The starting design is a 126-residue nanobody directed at a Spo0E family aspartyl-phosphate phosphatase from Paenisporosarcina. All structures and binding effects described here are computed, and none has been measured.

Target sequence: MIIVLTKLVLLGKINIKKREMYSKAKQHDLTNPHVVNCSQELDILLNKYQEIQRIQDKCYNLYRSSY

Starting nanobody: QVQLQESGGGLVQAGGSLRLSCAASERTDSDYIVGWFRQGPGKEREFAAAILWGDGNTYYADSVKGRFTISRDNDKNTVYLQMNSLKPDDTAVYYCAAVYLSVDTSRRRVEQEEYWGQGTQVTVSS

The predicted pose of the binder on its target:
């Protein structure tokens, strides 16, 4: 199941985006557009990760009900 | 459009080694992961190993840890799977796969692209 790769790359992007956000926040204040853009991207990535966890929990039921 | 081509499969005696290659036809600027899956006779396709392109982090299934090593060559757009101490249970078709992610902030979603190679047969004899 390729979803294993999806989770791993998603976690990788989350970690990179966290470091970018902290680095830009050290150079600028938290209202800087670059910091805000990183925060927005991070929120989107985290929401996707949570969605994948829900899908993994439900794939078993979907598989069984698609008879 | 990214295409993946596996090579390096073959017949080897138990305890032997093989190195598989997965060449990508082109690279995007997106962060991505390349991994290997395998499907033995009568079994489901299972994860074996992966390498994250950016920082090079590697991941392994428990069944191959310590025996398999995944690596990459940035200059050749190629990922390698070094398989040592091979066992008959490692007999399978090995598939290279890649996942690319990008963030669409205007639509507030993650876009995903998935690619598979054609597979290469590894047979480990007793």

With each chain numbered sequentially, the nanobody's I33, L52, Y59, V99 and L101 cover a hydrophobic helical stretch of the target formed by L5, L8, V9 and L10. Framework residues F37, F47 and W116 gather around the target's N-terminal end. Further along CDR3, V103, T105, R108 and V110 lie against a second helix, around target I44. Every mutation below is in the nanobody, and each trial is compared with the current lead, initially this design.

## Trial 1

The mutations are L to I at position 52, V to G at 103, T to D at 105 and R to I at 108. Together they are predicted to be strongly deleterious, and no reliable pose emerges. Three of the original residues rest on target I44. Glycine removes a side chain there, and aspartate may repel target E41, but neither effect is isolated.

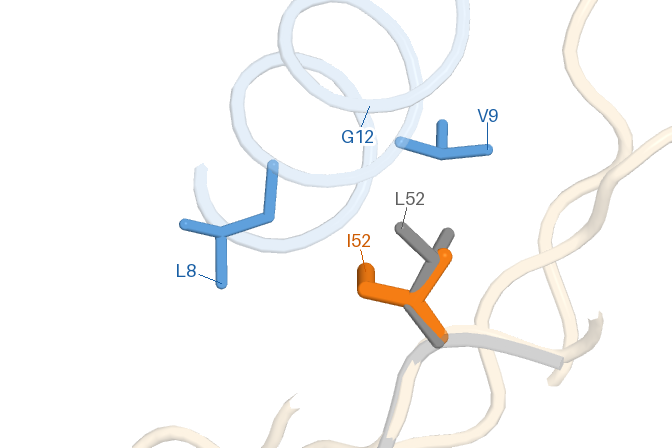
L to I at position 52, overlaid on the earlier pose near target L8, V9 and G12, with the old side chain gray, the new one orange and target residues blue. Dashes in these pictures mark polar contacts in a single prediction; only those that persist from model to model count as bonds in the text.

## Trial 2

Combining G to F at position 35, V to I at 99, T to S at 105 and Y to L at 115 is also predicted to be strongly deleterious. The complex cannot be modelled with confidence. Nanobody G35 and V99 both sit by target L5, so enlarging them may crowd that spot.

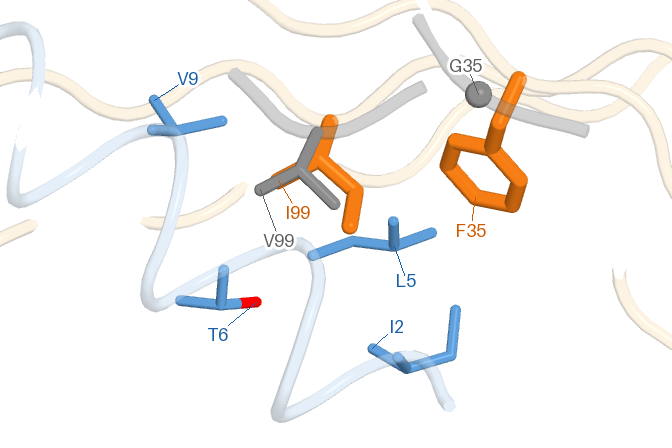
V to I at position 99 and G to F at 35, with target I2, L5, T6 and V9.

## Trial 3

Y to F at position 32 is predicted to be neutral. Either ring only grazes target V9, suggesting that the hydroxyl of this CDR1 residue contributes little.

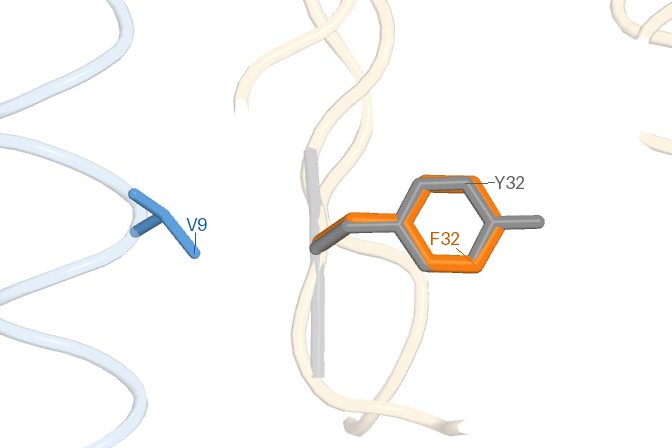
Y to F at position 32, with target V9.

## Trial 4

Q to L at position 112 is predicted to be beneficial, and the variant becomes the current lead. In CDR3, glutamine both hydrogen-bonds to target T6 and packs against it, while leucine keeps only the packing. Threonine has a methyl group as well as a hydroxyl, and a nonpolar partner may suit it because burying one costs less in lost hydration.

Other contacts shift too. Nanobody E114 gains packing on target M1 and a hydrogen bond to the I2 backbone, while F37, L101 and V103 lose their contacts with target M1, K13 and E41, respectively.

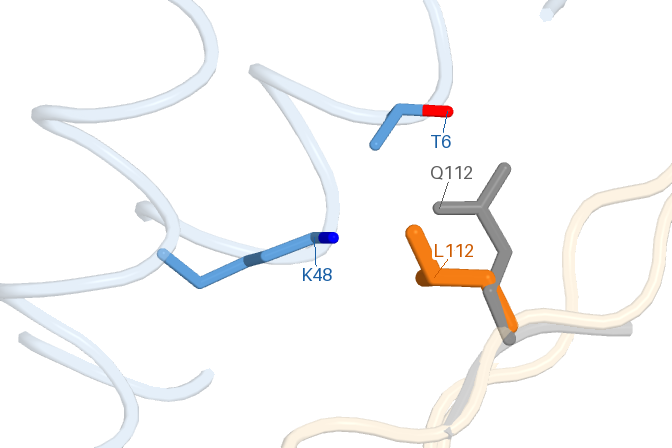
Q to L at position 112, with target T6 and K48.

## Trial 5

This variant carries D to E at position 31, L to I at 52, L to D at 101 and V to L at 103. The predicted effect is severely deleterious, with no dependable pose. Nanobody L101 covers target V9 and L10, where an aspartate would probably bury a charge, though the other mutations could contribute.

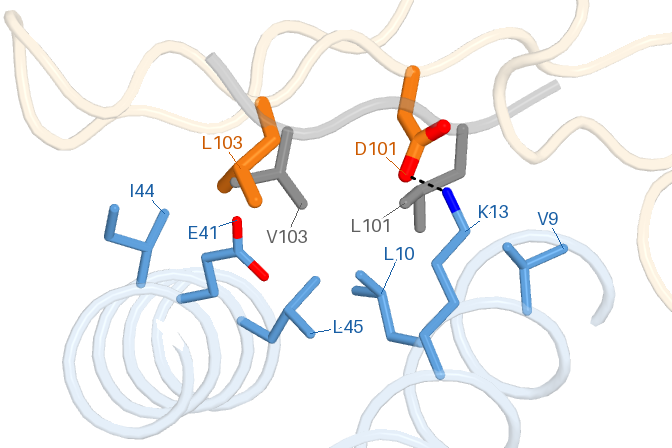
L to D at position 101 and V to L at 103, with target V9, L10, I44 and L45.

## Trial 6

D to K at position 31, Y to S at 32, E to S at 114 and Y to W at 115 are jointly predicted to be highly deleterious. No convincing complex forms. Lysine would replace the salt bridge from nanobody D31 to target K13 with like charges, and serine may be too short to hold the target's N-terminus as E114 does.

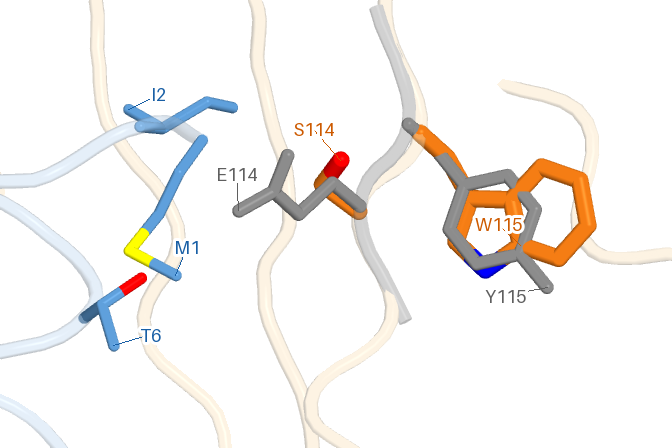
E to S at position 114 and Y to W at 115, overlaid on the earlier pose near target M1, I2 and T6.

## Trial 7

For G to F at position 54, the prediction is neutral. The CDR2 glycine has no persistent contact, whereas the ring reaches target G12 and I16. Added contact does not necessarily improve a design, and the current lead stays.

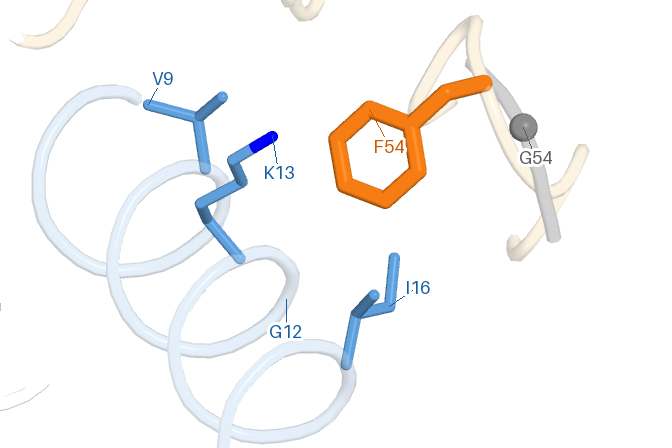
G to F at position 54, with target V9, G12, K13 and I16.

## Trial 8

Shortening E to D at position 114 is predicted to be neutral. Aspartate gives up packing on target M1 but still lies against I2 and hydrogen-bonds to its backbone. Either acid seems able to fill this role.

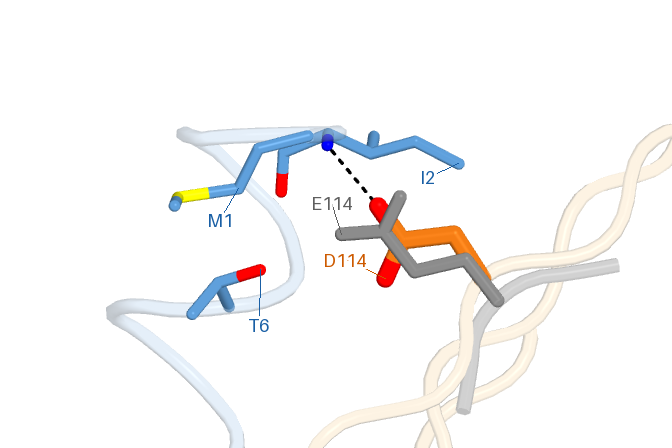
E to D at position 114, with target M1, I2 and T6.

## Trial 9

Four side chains grow: A to I at position 50, L to R at 52, Y to W at 59 and V to F at 99. The set is predicted to be strongly deleterious, leaving the pose uncertain. The original residues line target I2, L5, L8 and V9, a surface that may not accommodate so much bulk or a new charge.

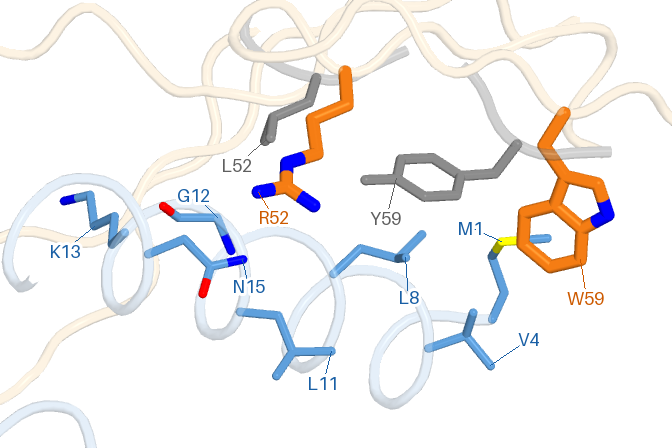
L to R at position 52 and Y to W at 59, with target residues including L8, G12 and K13.

## Trial 10

D to G at position 55, Y to F at 100, R to G at 108 and E to D at 114 are together predicted to be neutral. Positions 55 and 100 have little contact either way, and D114 retains backbone hydrogen bonding. Glycine gives up most of the packing of R108 on target I44, so that arginine appears dispensable here.

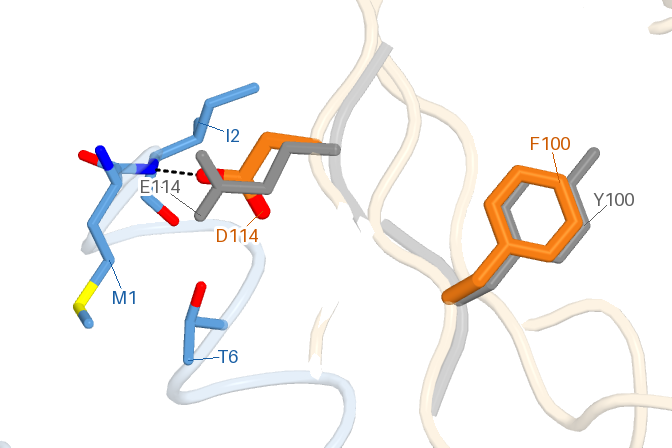
E to D at position 114 and Y to F at 100, with target M1, I2 and T6.

## Trial 11

With Y to H at position 59, V to A at 99, V to K at 110 and E to L at 114, the prediction is strongly deleterious. No pose is trustworthy. Nanobody V110 nestles against target I44, L45 and K48, where lysine would meet nonpolar groups and another positive charge. Leucine also removes the acid beside the target's I2 backbone, so the cause is unresolved.

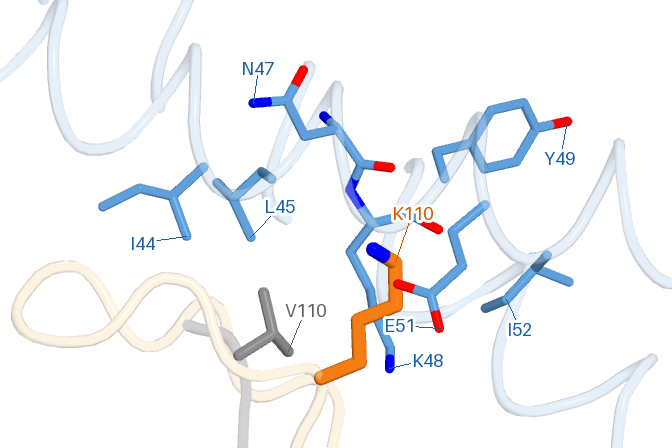
V to K at position 110, overlaid on the earlier pose near target I44, L45 and K48.

## Trial 12

Y to R at position 32, G to F at 54, Y to H at 59 and E to D at 114 are predicted to be beneficial as a group. All four join L112 in the current lead.

Nanobody F54 adds packing on target G12 and I16, H59 takes over the contact with L8, and D114 keeps the hydrogen bond to the I2 backbone. R32 only brushes target V9, as tyrosine did. Since F54 and D114 were each neutral alone, the gain may come from R32, H59 or the combination, and the contacts do not settle which.

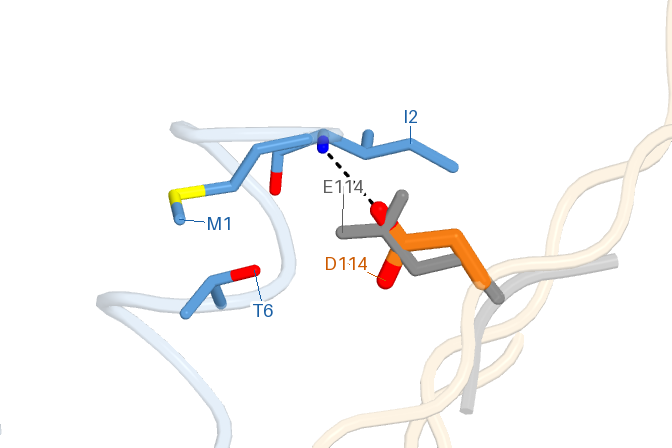
E to D at position 114, with target M1, I2 and T6.

## Trial 13

Reverting L to Q at position 112 is predicted to be deleterious. The hydrogen bond to target T6 returns, and surrounding contacts rearrange, with nanobody L101 trading target L45 for K13. Leucine is thus favored over glutamine in two backgrounds, despite forming no side-chain hydrogen bond.

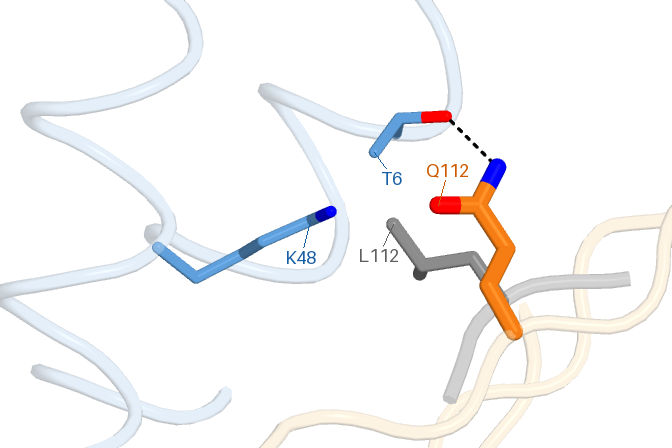
L to Q at position 112, with target T6 and K48.

## Trial 14

Here F to G at position 54 and H to Y at 59 accompany V to L at 99 and L to E at 112. The result is predicted to be strongly deleterious. Packing on target G12 and I16 disappears, and nanobody L99 leaves target I2 for T6 and V9 while keeping L5. E112 only skims target T6 and K48, consistent with a nonpolar preference at this position, though it is not tested alone.

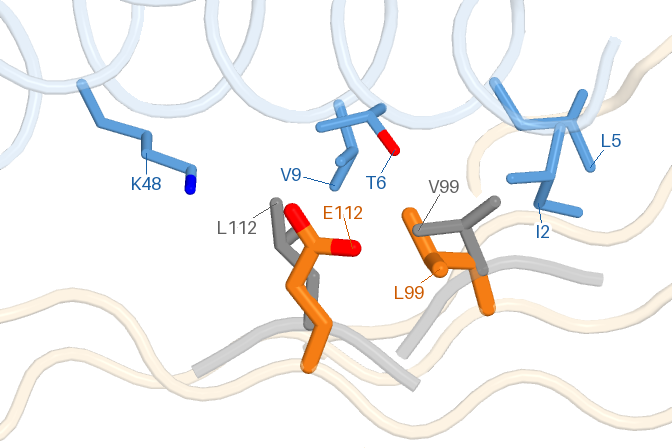
V to L at position 99 and L to E at 112, with target I2, L5, T6, V9 and K48.

## Trial 15

A strongly deleterious effect is predicted for R to N at position 32, D to L at 55, L to E at 101 and D to T at 114. The pose is unresolved. Glutamate would put a charge where nanobody L101 meets target V9, L10 and L45, and threonine may not reproduce the backbone hydrogen bond of D114.

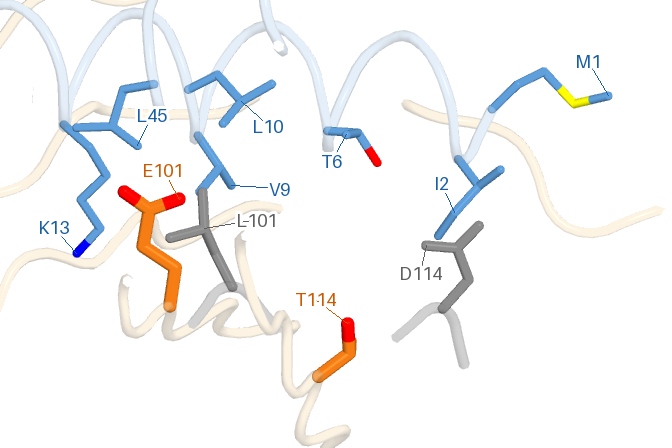
L to E at position 101 and D to T at 114, with target I2, V9, L10 and L45.

## Trial 16

D to N at position 31, L to R at 101, R to Q at 109 and L to M at 112 are predicted to be highly deleterious in combination. No credible pose results. Asparagine cannot form the salt bridge to target K13, and arginine at 101 may suit the hydrophobic patch no better than an acid.

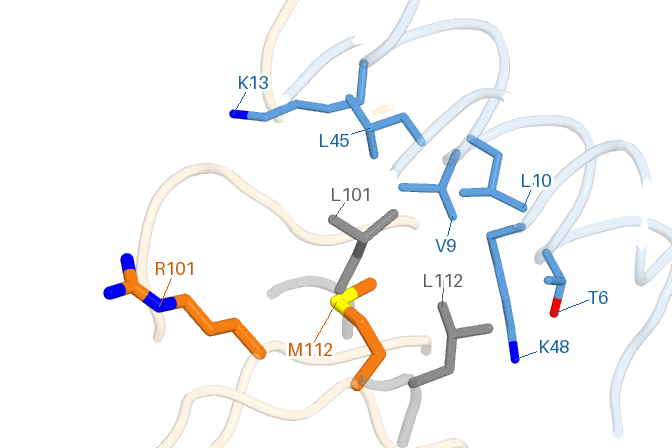
L to M at position 112 and L to R at 101, overlaid on the earlier pose near target T6, V9, L10 and L45.

## Trial 17

This trial joins D to N at position 31, R to M at 32, L to Y at 101 and V to I at 110. It is predicted to be severely deleterious, again without a reliable pose. The charge facing target K13 is lost, and the larger residues at 101 and 110 may crowd target L45, which both originals touch.

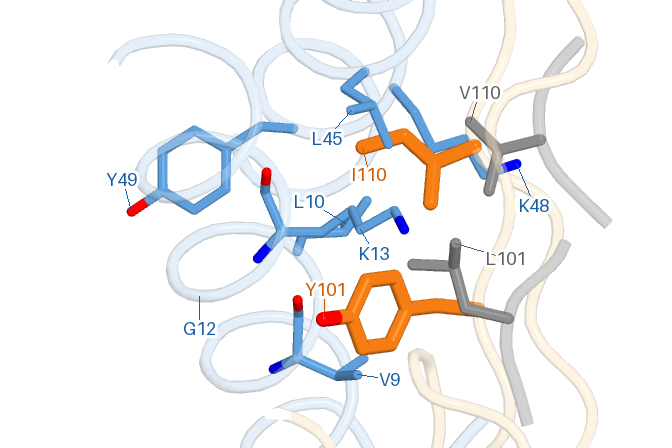
V to I at position 110 and L to Y at 101, overlaid on the earlier pose near target V9, L10, L45 and K48.

## Trial 18

I to V at position 33, L to P at 52, V to E at 103 and Y to G at 115 give a deleterious prediction. Nanobody V33 preserves the contacts of isoleucine, but P52 loses target V9. E103 abandons target I44 and L45, forming salt bridges with K13 and K17 while approaching the like charge of E41. Nanobody D114 also loses its backbone hydrogen bond. The new ion pairs apparently fail to offset these costs.

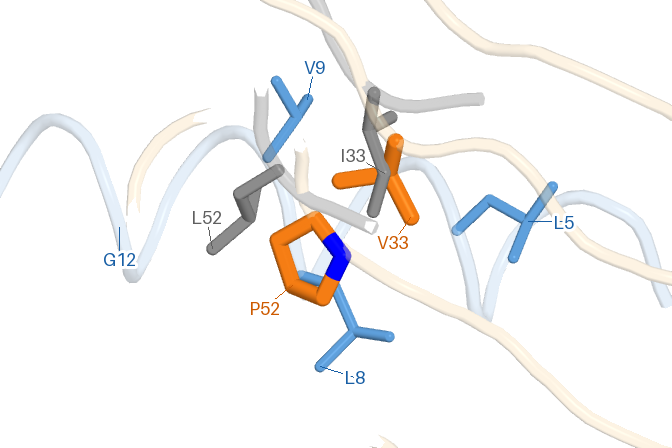
I to V at position 33 and L to P at 52, with target L5, L8, V9 and G12.

## Trial 19

L to D at position 112 is predicted to be strongly deleterious. The nanobody adopts a different pose, in which aspartate leaves target T6, touches V9 and forms a salt bridge with K13. This single mutation suggests that the original arrangement poorly tolerates a short, charged side chain beside T6.

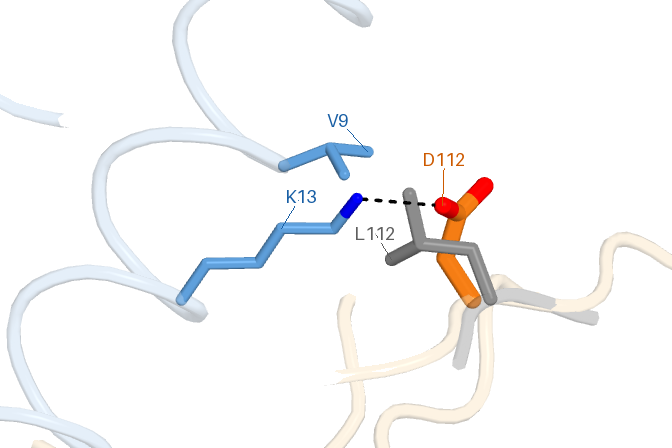
L to D at position 112, with the previous binder overlaid on the new pose near target V9 and K13.

## The resulting design

The best design overall comes from trial 12 and carries R32, F54, H59, L112 and D114. It is predicted to be a large improvement on the start, with moderate confidence in the modelled interface.

Final nanobody: QVQLQESGGGLVQAGGSLRLSCAASERTDSDRIVGWFRQGPGKEREFAAAILWFDGNTHYADSVKGRFTISRDNDKNTVYLQMNSLKPDDTAVYYCAAVYLSVDTSRRRVELEDYWGQGTQVTVSS

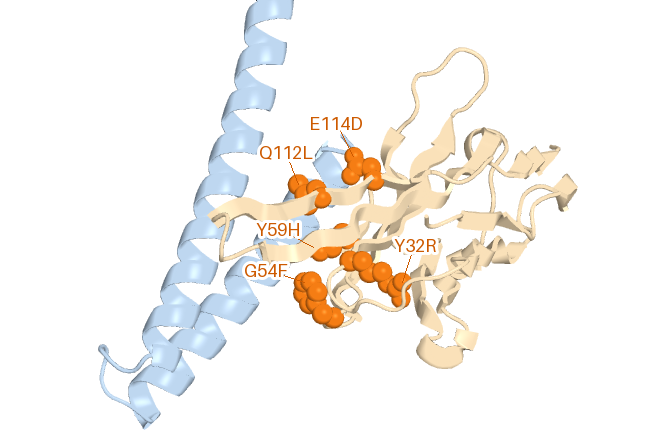
The whole final complex, with the target pale blue, the nanobody pale orange and side chains that differ from the start as orange spheres.

## What the target wants

The predictions favor hydrophobic coverage of both target helices. Nanobody I33, F37, F47, L52, V99 and L101 cover the stretch from target I2 to L10, while V103 and V110 meet I44 and L45. The clearest preference is leucine at 112, against target T6, over glutamine or aspartate.

Around this core, the favored design keeps D31 opposite target K13 and an acid at 114 beside the I2 backbone, where D and E both serve. F54 and H59 add or preserve packing, but their benefit appears only in a group with R32 and D114.

The predictions argue against charges at 101, 103, 110 and 112, extra bulk near target L5, and trading hydrophobic packing for salt bridges. Apart from position 112, these cautions rest on combined mutations and are less certain.